Mutations in an antibody Fv designed against bacterial aspartate kinase

The target was a bacterial aspartate kinase: MRCSPALTLHVLAERLAVCRLPGWRPLPDWVDLTDRLVSVTRCGDELSIVCAETRVPVAAAEDSALEVVPGWRALRVVGPLDFALIGILADLASRLAAAEVSLFALSTFDTDLILVREGDLGRAVAALEHAHTVLHAGV

The starting Fv, with heavy (HC) and light (LC) chains each numbered sequentially, was: VH: QVQLVESGGGVVQPGRSLRLSCAASGFTFSSYGMHWVRQAPGKGLEWVAVIMPKGSWKRYADSVRGRFTISRDNSKNTLFLQVTSLRAEDTAVYYCAKGKIGGGVYIAYWGQGTPVTVSS VL: DIQMTQSPSTLSASVGDRVTITCRASQSVRNALAWYQQKPGKAPKLLIYKASNLQSGVPSRFSGSGSGTEFTLTISSLQPDDFATYYCQQVWYSFTFGQGTKVDIK

Predicted complex (target, then binder):
Amino acid sequence: MRCSPALTLHVLAERLAVCRLPGWRPLPDWVDLTDRLVSVTRCGDELSIVCAETRVPVAAAEDSALEVVPGWRALRVVGPLDFALIGILADLASRLAAAEVSLFALSTFDTDLILVREGDLGRAVAALEHAHTVLHAGV
Amino acid sequence: QVQLVESGGGVVQPGRSLRLSCAASGFTFSSYGMHWVRQAPGKGLEWVAVIMPKGSWKRYADSVRGRFTISRDNSKNTLFLQVTSLRAEDTAVYYCAKGKIGGGVYIAYWGQGTPVTVSS
Amino acid sequence: DIQMTQSPSTLSASVGDRVTITCRASQSVRNALAWYQQKPGKAPKLLIYKASNLQSGVPSRFSGSGSGTEFTLTISSLQPDDFATYYCQQVWYSFTFGQGTKVDIK
Repeated sequence: MRCSPALTLHVLAERLAVCRLPGWRPLPDWVDLTDRLVSVTRCGDELSIVCAETRVPVAAAEDSALEVVPGWRALRVVGPLDFALIGILADLASRLAAAEVSLFALSTFDTDLILVREGDLGRAVAALEHAHTVLHAGV
Repeated sequence: QVQLVESGGGVVQPGRSLRLSCAASGFTFSSYGMHWVRQAPGKGLEWVAVIMPKGSWKRYADSVRGRFTISRDNSKNTLFLQVTSLRAEDTAVYYCAKGKIGGGVYIAYWGQGTPVTVSS
Repeated sequence: DIQMTQSPSTLSASVGDRVTITCRASQSVRNALAWYQQKPGKAPKLLIYKASNLQSGVPSRFSGSGSGTEFTLTISSLQPDDFATYYCQQVWYSFTFGQGTKVDIK
């Protein structure tokens, strides 16, 4: 078991939305899988979607089964991360929990992304900078 | 009968603020998306803002983003628009408007409008 | 963001004429398109929603068609009550109005 390494995280500039549909629903046509950041997970009774906030049309308000939580920002761990590493996500989540920041976690083949509410971004960055390097996108 | 009655308009200097109100009756206010739409003298319609029944959805026109705040008080059946940092181009009649059904993206009911004039 | 362009900006017509107004979106708005009528000094009135659905209480001489980026409002036989300004509005991405089309008596 390795000690948790010091990480570098990039704060992505894009505002994201976390969306939910019933698991039997097809993927909405406004989800563009060619976007730089998009996540679609079908799990049992749920279809979960993460996409740019601007991709969600206002007409989606007519869909009573769709739930949208806007106003998320992503912190992406610089990867690739070795699958043998242990406790990466646990370390990040523990630090955010200590700072009373709620998170939405995503894992990809290469790395992890942590989503936080826009209003919590400052607290999240401060909590993570104790042990990690946090860089803002476009800087 | 659906009724929407706007108030709070007036003549103000640039850089000042107003709070527009819309008293709603004749429908279940908390179940509908509500809009503000404005019309400058002799000009076309310009959508300003929407607030959906589920309070996580507020949207603003680019021309007012960061300066205007839409809100609602469902216990008093009242829609609000806080207008700050006013500019001459914000001079318009401001309409309160109600969506047709449910989430309410199609605007079917309009108030009489309240005039706002931004002038030194 | 998205532009909504109406043509013509004005037109002159006589009672009984067939009138067609076009609205073009800079991107596809599917069928999420509304048409409004406004008379001087009054609030707008919804005519058509979802590109082609007639609002309750609107005369059947009004019809809407189109999808994607191009839409039309048709008045099959113009009546005296129809001299007004007409606006399209997209409601897919946002709530953008077209610039309006004024229909004047010839």

All structures and binding outcomes were computed predictions, not measurements.

Round 1 changed HC G to L at position 103 and LC Y to D at position 93. The glycine had grazed target A61 and E62, and the tyrosine target V58. The variant was predicted to underperform its parent, the starting design. It had no reliable pose, so the cause remained unclear.

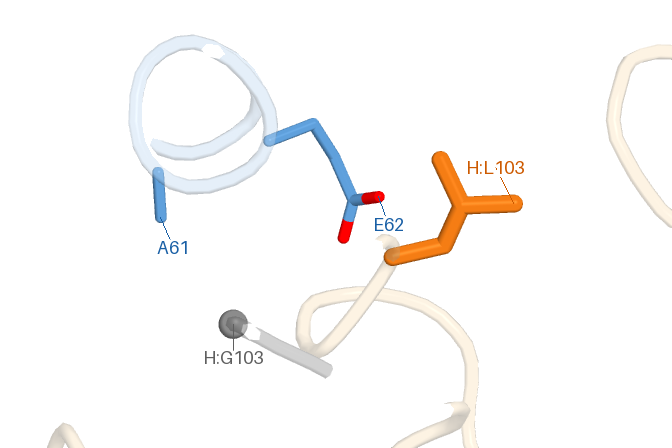
HC G to L at position 103, overlaid on the parent's pose, with the old residue gray, the new one orange and target A61 and E62 blue. Each close-up shows one of several predicted models, with close polar atoms joined by dashes; a bond that most other predictions lack is treated as absent in the text.

Round 2 combined HC W to M at position 57, HC R to I at position 59, LC V to L at position 91 and LC W to H at position 92. All four had contacted target V58. HC W57 also lay against target V56 and V68, and LC W92 against target W30, P57 and A59. Compared with the parent, the variant lost predicted affinity. Its placement was uncertain, but losing both tryptophans plausibly removed hydrophobic packing.

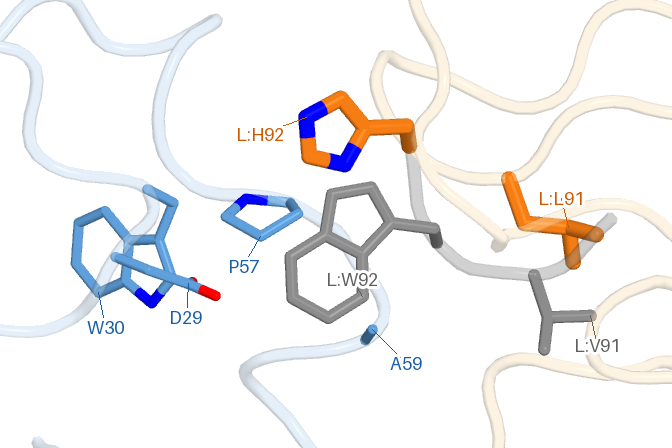
LC W to H at position 92 and V to L at position 91, with target D29, W30, P57 and A59.

Round 3 changed HC G to S at position 102, which had no stable target contact. The mutation was expected to tighten binding and was carried forward. The serine made no stable contact either, so contacts did not explain the gain. It may have restrained the CDR-H3 loop.

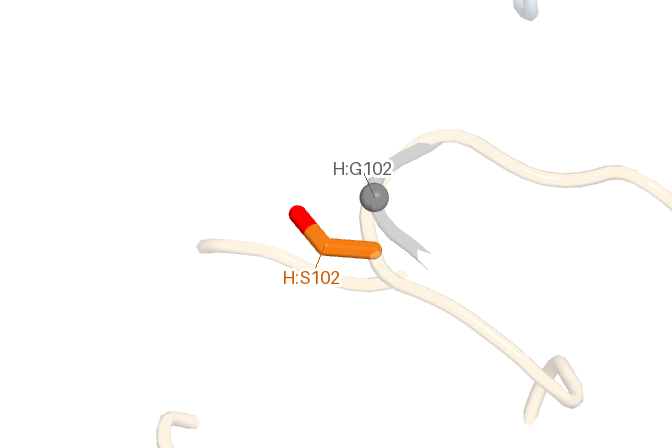
HC G to S at position 102, with no target residue near enough to draw.

Round 4 made HC R to G at position 59, LC R to H at position 30, LC Y to W at position 93 and LC F to S at position 95. HC R59 had hydrogen-bonded to the target V56 backbone and, like LC F95, rested on target V58. LC R30 formed a salt bridge with target D29, and LC Y93 grazed target P57 and V58. Predicted binding fell sharply. No dependable pose emerged, though several parent interactions were probably lost together.

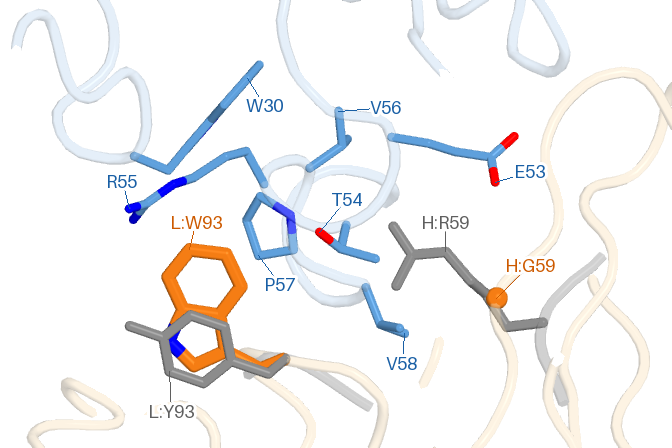
LC Y to W at position 93 and HC R to G at position 59, with target W30 and E53 through V58.

Round 5 paired HC P to G at position 53, which lacked stable target contact, with LC V to N at position 91, which had brushed target V58 and A59. With these mutations, modelled binding weakened. The pose was too uncertain to show why.

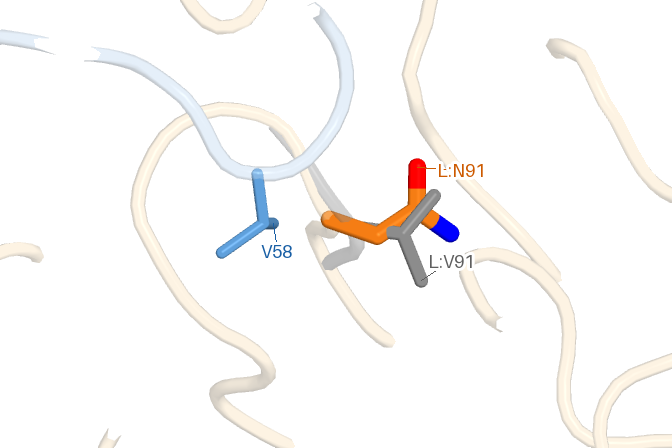
LC V to N at position 91, with target V58.

Round 6 changed HC G to H at position 103, which lightly touched target A61 and E62. The variant was predicted to perform like the parent and was not kept. Histidine made the same light contacts, while HC W57 gained packing on target V68. The position apparently had room for a larger side chain.

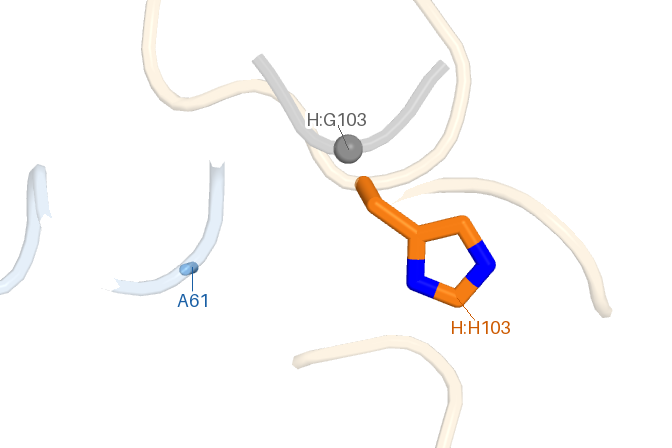
HC G to H at position 103, with target A61.

Round 7 made HC Y to K at position 106 and LC W to E at position 92. The tyrosine had grazed target E62. The tryptophan had covered target W30, P57 and A59, with backbone hydrogen bonds to V58 and A59. The variant showed a large loss of computed affinity and no reliable pose. A charged glutamate probably suited this largely nonpolar patch poorly.

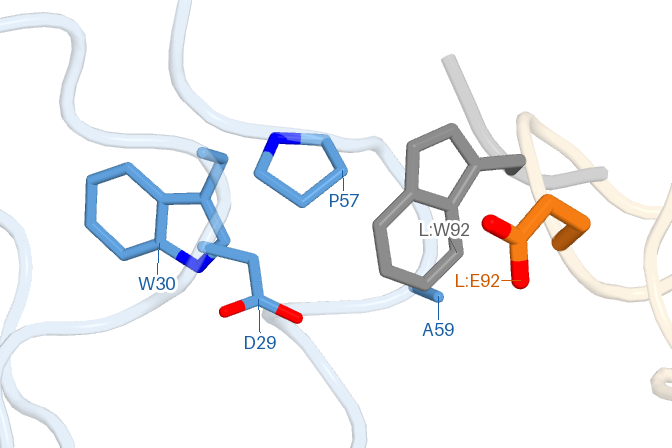
LC W to E at position 92, with target D29, W30, P57 and A59.

Round 8 changed HC W to H at position 57, which lay against target V58 and P70, and HC G to E at position 103, which brushed target A61 and E62. The pair was expected to make binding much weaker. The new contacts were uncertain, but both a smaller ring and repulsion from target E62 were plausible causes.

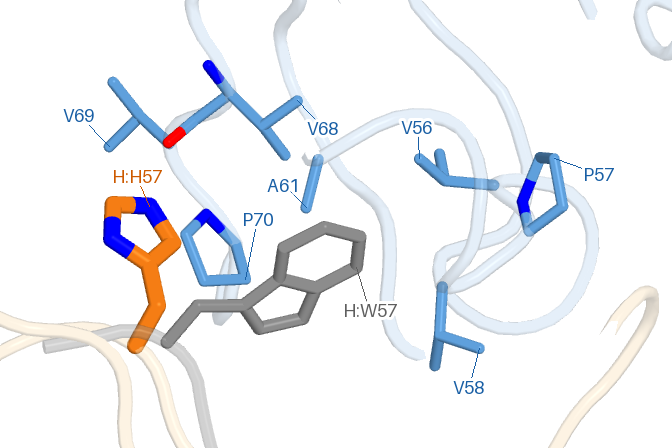
HC W to H at position 57, overlaid on the parent's pose, with target V56, V58, V68 and P70.

Round 9 combined HC M to Y at position 52, which grazed target A61, with LC W to L at position 92, which covered target W30, P57 and A59. Predicted binding was far below the parent's, with no trustworthy pose. Leucine may have been too small to replace the indole, although the tyrosine could also have contributed.

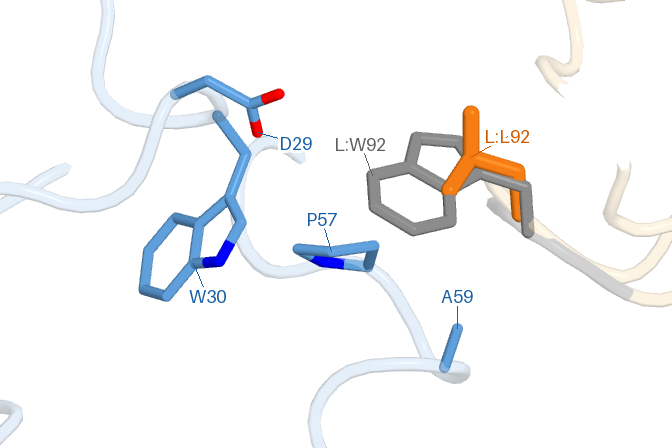
LC W to L at position 92, overlaid on the parent's pose, with target D29, W30, P57 and A59.

Round 10 made HC R to V at position 59, LC R to G at position 30, LC Y to D at position 93 and LC S to Y at position 94. The arginines had engaged the target's V56 backbone and D29, respectively, and the other two had brushed target V58. With these mutations, modelled binding weakened greatly. The pose was unresolved, but neither valine nor glycine could supply arginine's polar side-chain contacts.

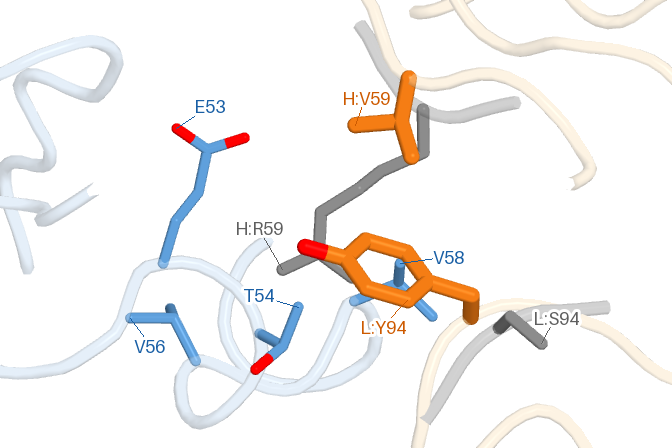
HC R to V at position 59 and LC S to Y at position 94, overlaid on the parent's pose, with target E53, T54, V56 and V58.

Round 11 changed LC S to P at position 94, which lightly touched target V58. The variant was predicted to underperform the parent and could not be placed reliably. Proline may have distorted the loop that paired LC W92 with the target backbone.

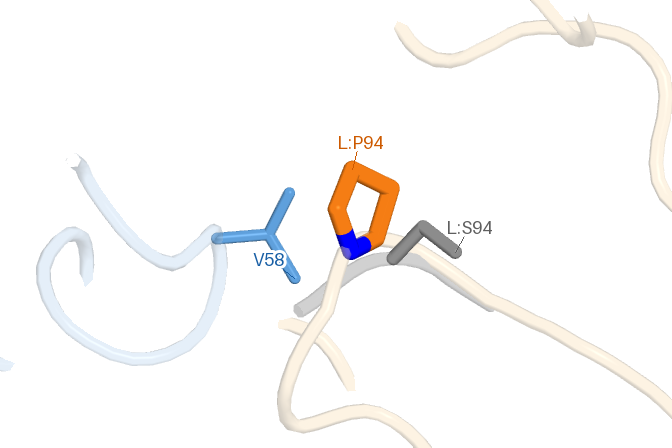
LC S to P at position 94, overlaid on the parent's pose, with target V58.

Round 12 combined HC R to K at position 59, HC Y to R at position 106, LC R to L at position 30 and LC S to K at position 94. The arginines had held the target's V56 backbone and D29, while the tyrosine grazed target E62 and the serine target V58. Relative to the parent, computed affinity dropped steeply. No dependable pose emerged, though removing the salt bridge was one likely cost.

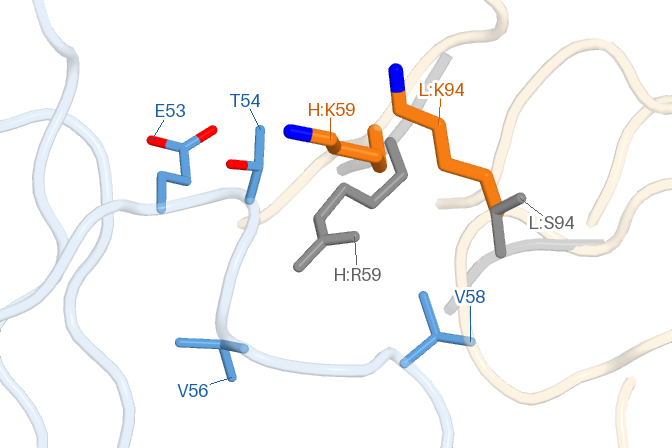
HC R to K at position 59 and LC S to K at position 94, overlaid on the parent's pose, with target E53, T54, V56 and V58.

Round 13 made HC G to N at position 55, which had no stable target contact, and LC Y to M at position 93, which brushed target P57 and V58. The pair was expected to make binding much tighter, and the variant became the parent. HC N55 hydrogen-bonded to the target V68 backbone, and LC M93 settled against target R55 and P57. HC Y106 gained packing on target E62, while HC R59 lost its bond to target V56. The new hydrogen bond and the flexible methionine's closer fit may both have helped.

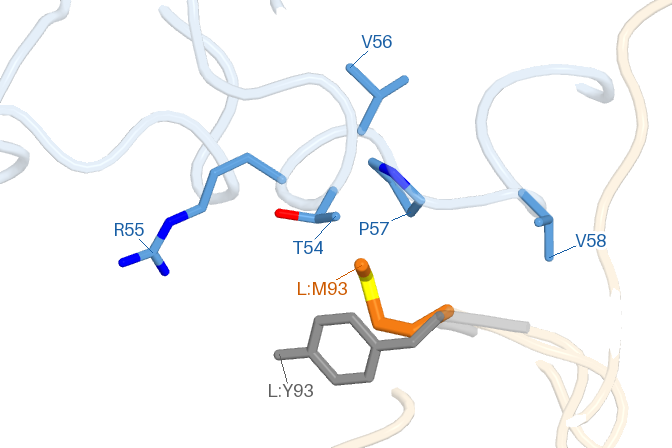
LC Y to M at position 93, with target T54 through V58.

Round 14 made HC N to G at position 55, HC G to N at position 103, LC V to N at position 91 and LC S to T at position 94. HC N55 had bonded to the target V68 backbone, HC G103 had grazed target A61, and both LC residues had brushed target V58. Predicted binding went down sharply. The V68 bond disappeared, as did the HC V105 backbone bond to target E62. These losses may have outweighed new hydrogen bonds to the target backbone, from HC N103 to A61 and from HC R59 to E53 and V56.

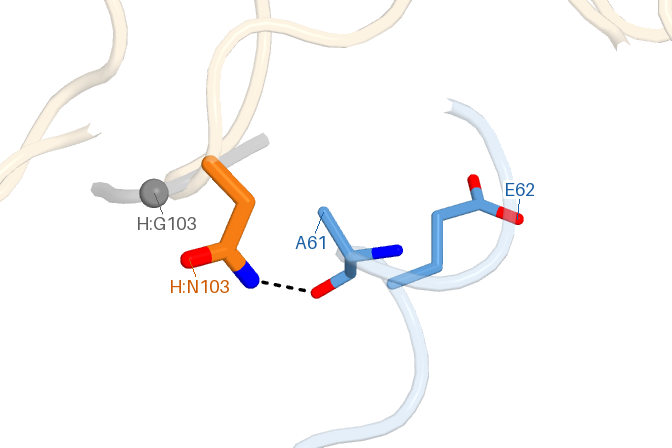
HC G to N at position 103, with target A61 and E62.

Round 15 combined HC K to R at position 54, HC R to M at position 59, HC I to Y at position 101 and LC M to E at position 93. The HC residues had lightly touched target L66 and E67, V56 and V58, and E62, respectively. LC M93 had rested on target R55 and P57. With these mutations, modelled binding weakened greatly, and the pose was uncertain. Glutamate may have sacrificed the methionine's packing despite the nearby positive charge.

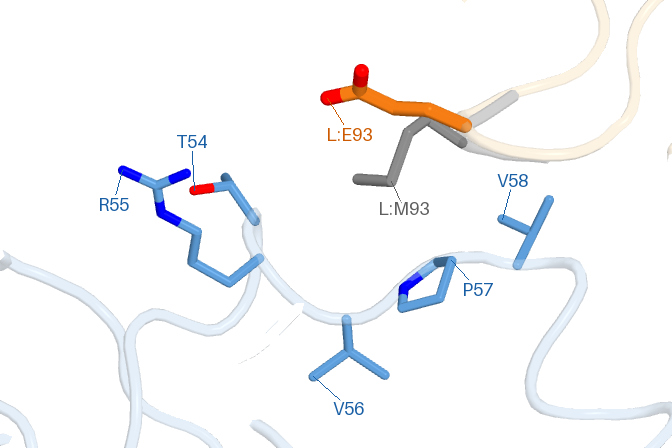
LC M to E at position 93, overlaid on the parent's pose, with target T54 through V58.

Round 16 made HC M to F at position 52, HC G to N at position 103, HC G to S at position 104 and LC A to F at position 32. The first two had grazed target A61, the third E62 and the fourth A59. The variant was predicted to outperform the parent and was kept. HC F52 lay against target V58 and A61, and LC F32 against target A59, while HC N103 and S104 made only light contacts. HC N55 and W57 gained packing, and HC V105 and Y106 lost some. The phenylalanines probably filled space around small nonpolar residues, though neither was tested alone.

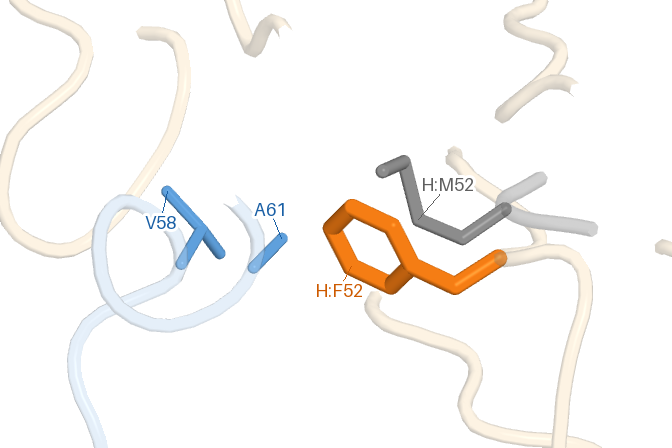
HC M to F at position 52, with target V58 and A61.

The best design carried the mutations from rounds 3, 13 and 16, and was predicted, with a confident interface, to bind far better than the start: VH: QVQLVESGGGVVQPGRSLRLSCAASGFTFSSYGMHWVRQAPGKGLEWVAVIFPKNSWKRYADSVRGRFTISRDNSKNTLFLQVTSLRAEDTAVYYCAKGKISNSVYIAYWGQGTPVTVSS VL: DIQMTQSPSTLSASVGDRVTITCRASQSVRNFLAWYQQKPGKAPKLLIYKASNLQSGVPSRFSGSGSGTEFTLTISSLQPDDFATYYCQQVWMSFTFGQGTKVDIK

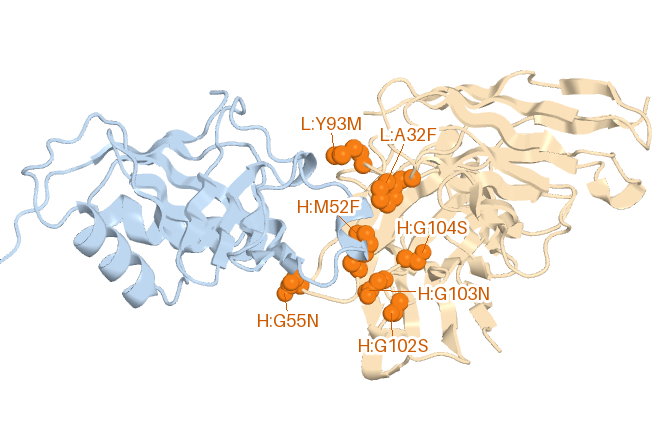
The final complex, with the target pale blue, the binder pale orange and side chains that differ from the start as orange spheres.

Overall, the predictions favored aromatic side chains around target V56 through A61: HC F52 and W57, and LC F32, W92 and F95, with a flexible methionine at LC position 93. They also favored hydrogen bonds to the target backbone, from HC N55 to V68, HC R59 to V56, and the LC W92 backbone to V58 and A59. Target D29 paired with the positive LC R30, and target E62 with the HC V105 backbone. Serine at HC position 102 helped without stable contact, and HC position 103 tolerated histidine.

The predictions disfavored proline at LC position 94. They also disfavored every variant that replaced HC W57, HC R59, LC R30 or LC W92, altered LC V91, or put an acidic residue at LC position 93, although those changes were only seen alongside other mutations.